# Mutating an antibody against a DUF4258 protein

The target was a DUF4258 domain-containing protein from Hyphomicrobiales: MTPAKGAAFHFTNHALAMMAERSIAREWVERTLLEPEHVEPDPRHAAVLRAFRPLPERDGRVLRVVYRHVDTHFHVITMFLDRGRSK

The starting binder was an antibody Fv: VH: QVQLVQSGAEVKKPGASVKLSCKASGFTFLLTYISWVRQAPGQGLEWMGEILIFFGTTNYAQKFQGRVTITADTSTSTAYMELSSLRSEDTAVYYCARKSRYVDRGGGGRLYYYFDSWGQGTLVTVSS VL: DIQMTQSPSSLSASVGDKVTITCHASQGISGSLAWYQQKPGKAPKPLIYAASNLHSGVPSRFSGGGSGADYTLTISSLQPEDFATYYCQQSYSSRWTFGQGTKVEIK

The site spanned a target helix and neighboring strands and loops. VH F54 and F55 lay against the helix around target E30 and L34, and VH L31 met target A8, F9 and F74, while CDR-H3 reached across target P36 and V39. Numbering runs sequentially along each chain, with no antibody scheme. Every structure and outcome here reflects a computer model's view of the interface, not a lab measurement.

(1) The first mutant combined VH F54Y and R110Y, and its predicted affinity was about level with the start. The new hydroxyl-bearing ring at VH 54 kept the old contacts and added hydrogen bonds to target E30 and the G6 backbone. VH 110 only grazed target V39, before and after. The extra bonds brought no evident gain, and the start remained the working design.

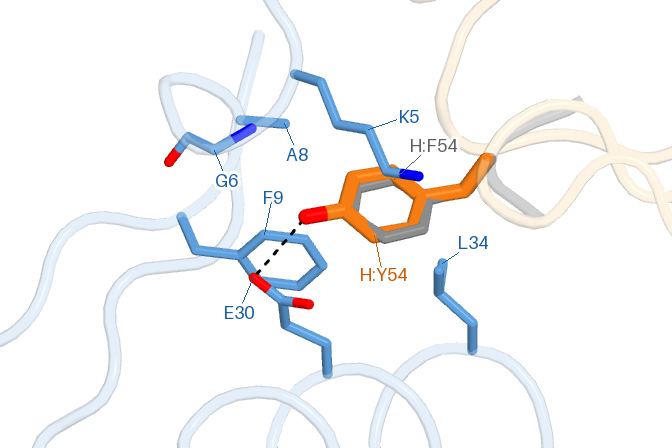
VH F54Y, with the old side chain gray, the new one orange, and target residues including G6, E30 and L34 blue. Only one of the repeated predictions is pictured each time, with dashes for its possible hydrogen bonds; the text follows the consensus of the predictions, so the two can differ.

(2) Predicted binding after VH G109A and L111Y was far weaker. The glycine had skimmed the target strand from H38 to E40, and the leucine had rested on target P36 and V39. The mutant could not be placed reliably, so crowding by the larger side chains is only a guess.

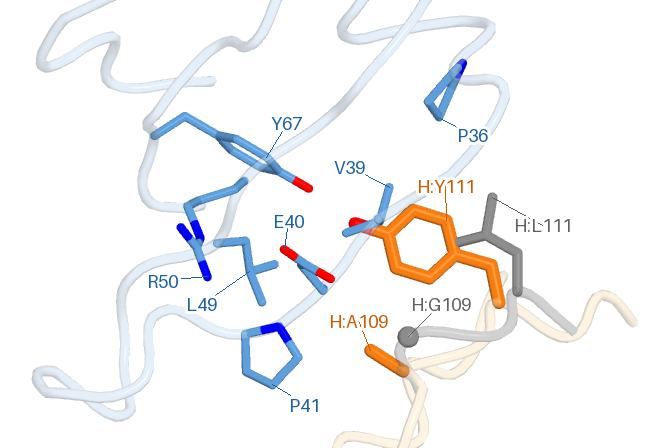
VH G109A and L111Y, overlaid on the working design's pose near target P36, V39 and E40.

(3) The VH L30Y, Y33S and F54Y mutant was expected to bind less tightly than the working design. VH 30 traded target K5 for packing and a hydrogen bond at A8, and VH 33 lost its light touch on target L34 and E35. VH Y54 bonded to target E30 again, but its backbone bond to K5 disappeared. Since F54Y had been tolerated earlier, its companions seemed the likelier cause.

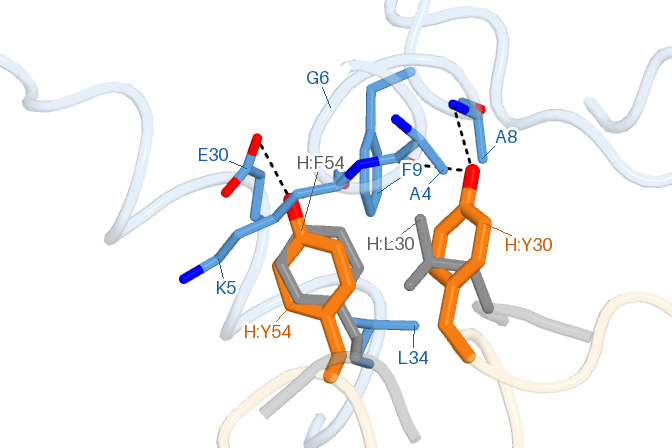
VH L30Y and F54Y beside target K5, A8, F9 and E30.

(4) With VH F55M and G109A, modelled affinity fell sharply. The phenylalanine had covered target E30, R31 and L34, a stretch of helix that may suit a flat ring better than a flexible methionine. No dependable pose emerged, however, and G109A could equally have been responsible.

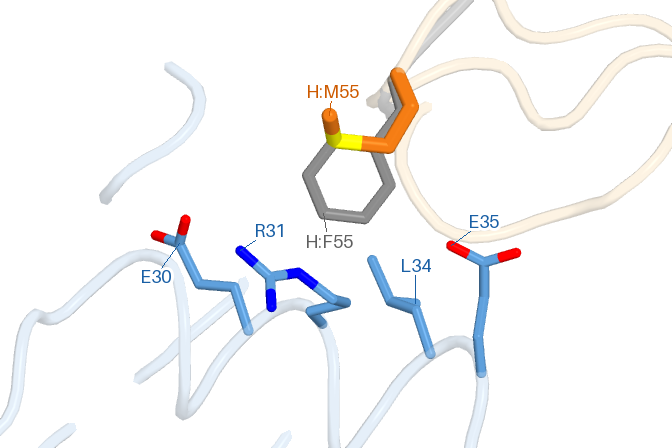
VH F55M, overlaid on the working design's pose near target E30, R31 and L34.

(5) Binding after VH F54M, G108L and L111Y was computed to be much weaker. These mutations removed the ring lying against target K5, F9, E30 and L34, and added bulk near target P36, H38 and V39. The resulting contacts were too uncertain to single out a cause.

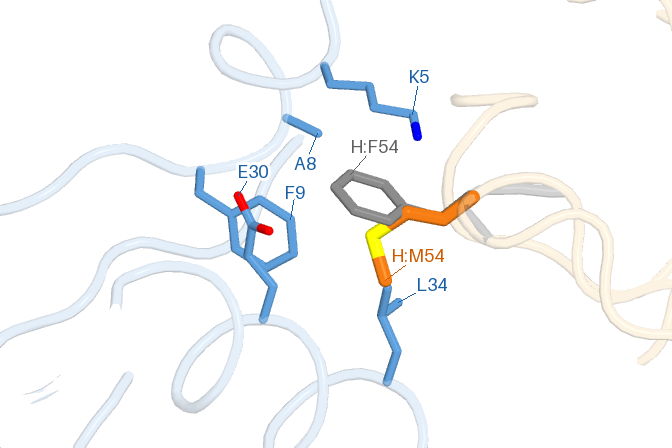
VH F54M, overlaid on the working design's pose near target K5, F9 and L34.

(6) The VH T28I, F55Y and R101Y mutant was predicted to hold the target far less tightly. The threonine and arginine had hydrogen-bonded to the target backbone at T72 and L33, respectively. Replacing them may have cost those bonds, but without a trustworthy pose, the added hydroxyl at VH 55 also remained suspect.

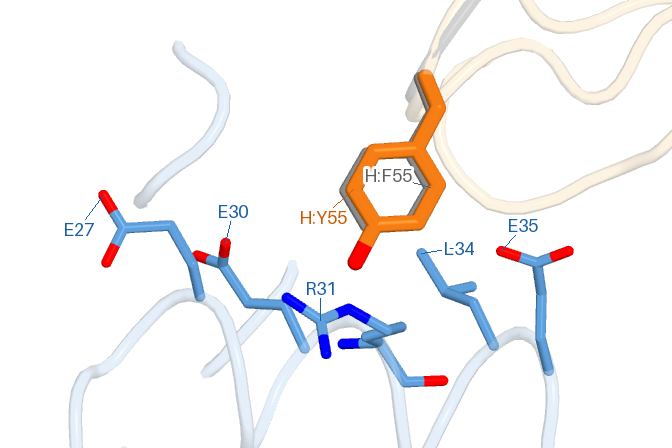
VH F55Y, overlaid on the working design's pose near target E30, R31 and L34.

(7) Next came VH L30I and L31R, which greatly lowered predicted affinity and left the binding geometry unresolved. VH L30 had leaned on target K5, while VH L31 had occupied the nonpolar patch of target A8, F9 and F74. A charged arginine was plausibly a poor match for that patch.

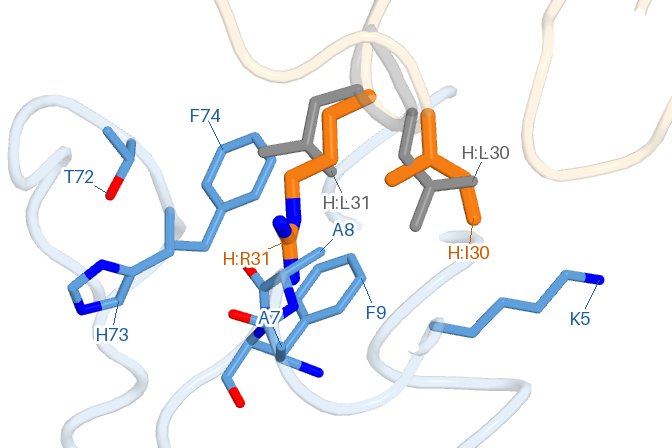
VH L30I and L31R, overlaid on the working design's pose near target K5, A8, F9 and F74.

(8) Modelled binding after VH T28E and Y33I was far weaker. A longer, charged side chain replaced the threonine bonded to target T72, and isoleucine replaced the ring brushing target L34 and E35. There was no reliable structure to show which change mattered.

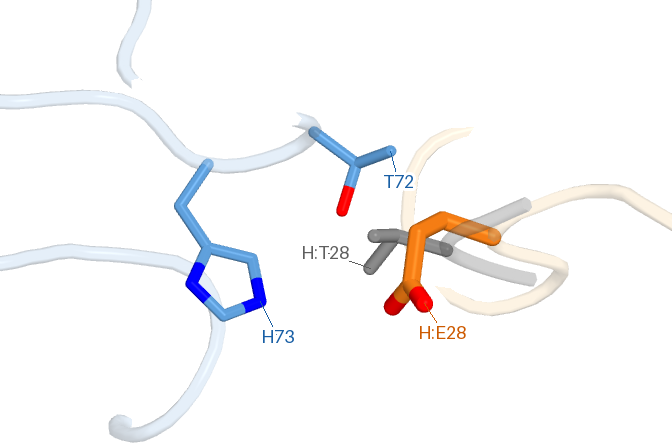
VH T28E beside target T72 and H73.

(9) The VH Y33H and R105F mutant was expected to bind more tightly than the working design. Histidine packed against target E35 and hydrogen-bonded to it, where tyrosine had hardly made contact. Phenylalanine gave up arginine's bond to the target A46 backbone and settled against target V39, E40, P41 and L49, a largely nonpolar surface suited to a ring. Either mutation could have supplied the gain, and both entered the working design.

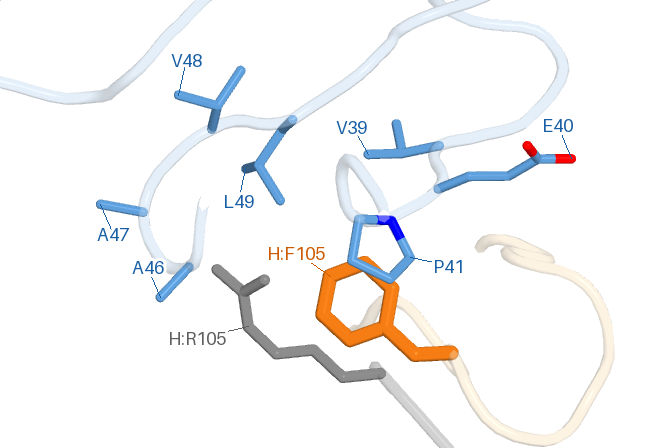
VH R105F beside target V39, E40, P41, A46 and L49.

(10) Adding VH L30M and G109Q lowered computed affinity steeply, leaving no credible pose. In the working design, VH L30 touched target K5, and VH G109 now shared a backbone-to-backbone hydrogen bond with target V39. That close approach may require glycine's small size or flexibility, which would also fit both G109A mutants.

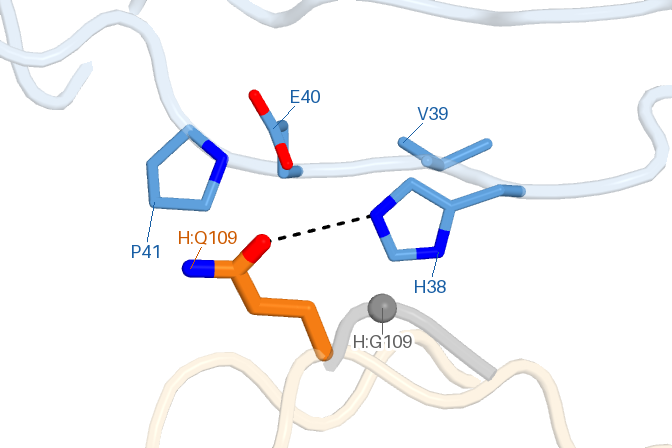
VH G109Q beside target H38, V39, E40 and P41.

(11) Binding after VH F55I, F105P and R110N was predicted to be much weaker. VH R110 had made no lasting contact, but the two phenylalanines had covered the target helix and the patch around target P41. Losing both rings was a likely explanation, although the mutant's own contacts could not be established.

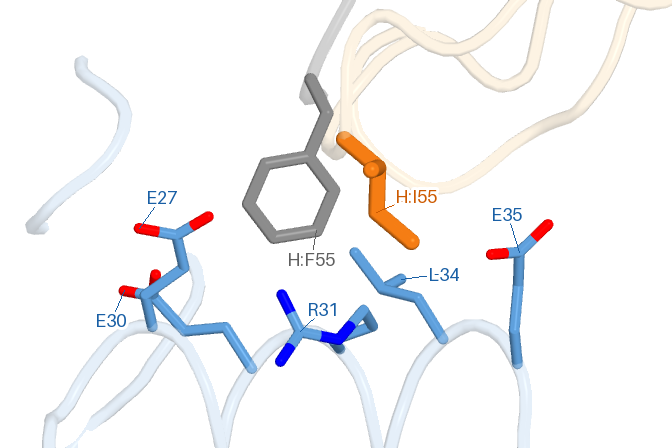
VH F55I, overlaid on the working design's pose near target E27, E30, R31 and L34.

(12) The VH F54Y and V103T mutant was modelled as binding more tightly, and it became the working design. Tyrosine again added hydrogen bonds to target E30 and the G6 backbone, while threonine preserved valine's packing against target V39. Elsewhere, VH T28 gained target P3, but VH L30, F55 and R101 lost contacts with target K5, L34 and L33, respectively. Because the same tyrosine bonds had brought no gain in the first mutant, they did not fully explain this one.

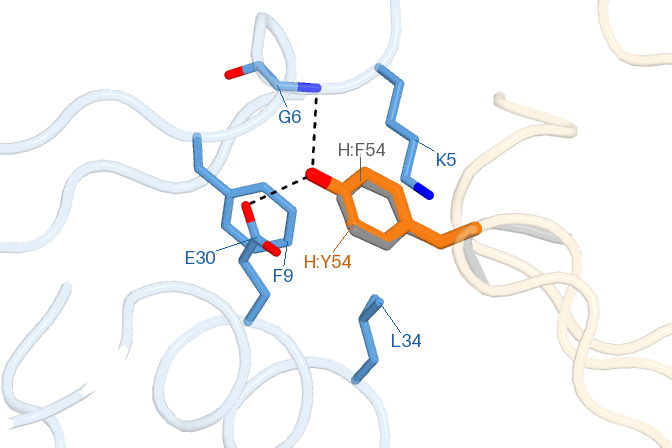
VH F54Y beside target K5, G6, F9, E30 and L34.

(13) With VH F29N and Y113F, predicted affinity dropped. Their faint contacts with target T2 and P36 vanished, and CDR-H1 shifted its grip. VH F27 picked up target P3, A8 and T72, while VH T28 left target P3 and VH L31 left target F9 and F74. VH F29 may have been supporting the loop's shape.

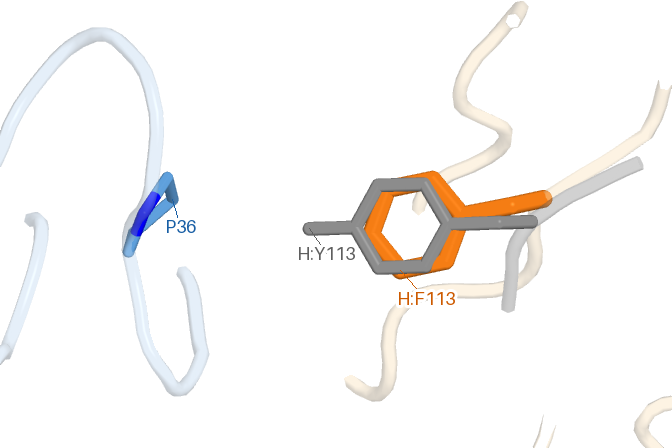
VH Y113F beside target P36.

(14) Computed binding after VH H33R and F55L was weaker. Arginine turned the hydrogen bond to target E35 into a salt bridge, but leucine reached only target R31, losing E27 and E30. VH T28, L31 and L111 also shed packing contacts. The charge pair apparently did not make up for the thinner interface.

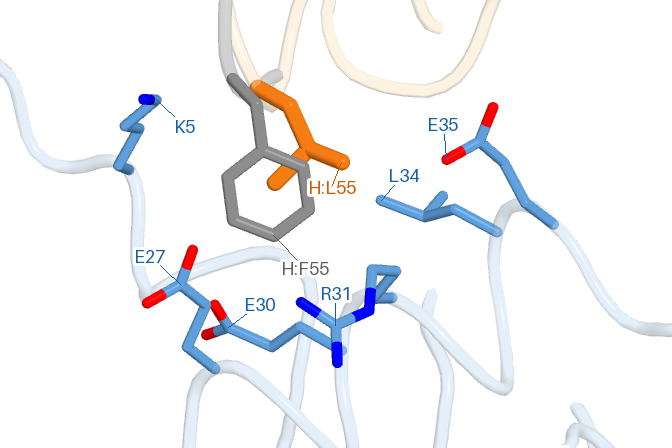
VH F55L beside target E27, E30, R31 and L34.

(15) The VH T32S, K99R and F115L mutant was expected to bind more tightly, and all three mutations were kept. None of these positions touched the target consistently, before or after. VH F55 regained target L34, while VH H33 and R101 lost their packing against target E35 and P36, respectively. The contacts left the gain unexplained, though an indirect effect on loop shape was possible.

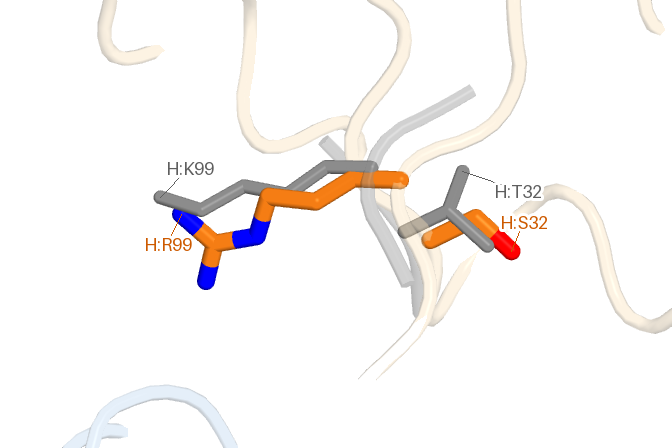
VH T32S and K99R, with no target residue near enough to draw.

That mutant was the best design overall, predicted to bind far more strongly than the start. It carried VH T32S, Y33H, F54Y, K99R, V103T, R105F and F115L, with VL unchanged: VH: QVQLVQSGAEVKKPGASVKLSCKASGFTFLLSHISWVRQAPGQGLEWMGEILIYFGTTNYAQKFQGRVTITADTSTSTAYMELSSLRSEDTAVYYCARRSRYTDFGGGGRLYYYLDSWGQGTLVTVSS VL: DIQMTQSPSSLSASVGDKVTITCHASQGISGSLAWYQQKPGKAPKPLIYAASNLHSGVPSRFSGGGSGADYTLTISSLQPEDFATYYCQQSYSSRWTFGQGTKVEIK

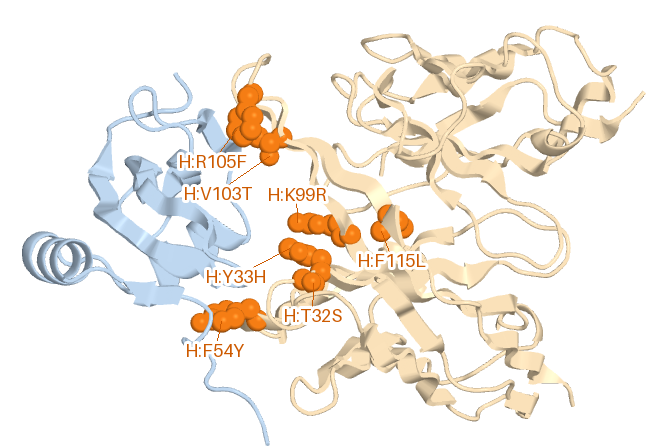
The final complex, with the target pale blue, the binder pale orange, and side chains that differ from the start as orange spheres.

For this target, the predictions favored broad nonpolar packing supported by a few hydrogen bonds. Around the helix, that meant aromatic rings at VH 54 and 55, with tyrosine at 54 bonding to target E30. Nearby, VH L31 covered target A8, F9, L34 and F74, VH L52 met target L34 and E35, and VH H33 gave target E35 a polar partner. Along the strand, the favored arrangement placed VH F105 against target V39, P41 and L49, with VH T103 and L111 also on target V39 and VH G109 bonded to its backbone.

The predictions argued against replacing VH F55 or G109, putting a charge at VH 31, or enlarging VH L111 to tyrosine. Mutants that altered VH 28, 29 or 30 also fared poorly. Because every mutation came with others, these preferences remain inferences, but an added hydrogen bond or salt bridge was no guarantee of better predicted binding.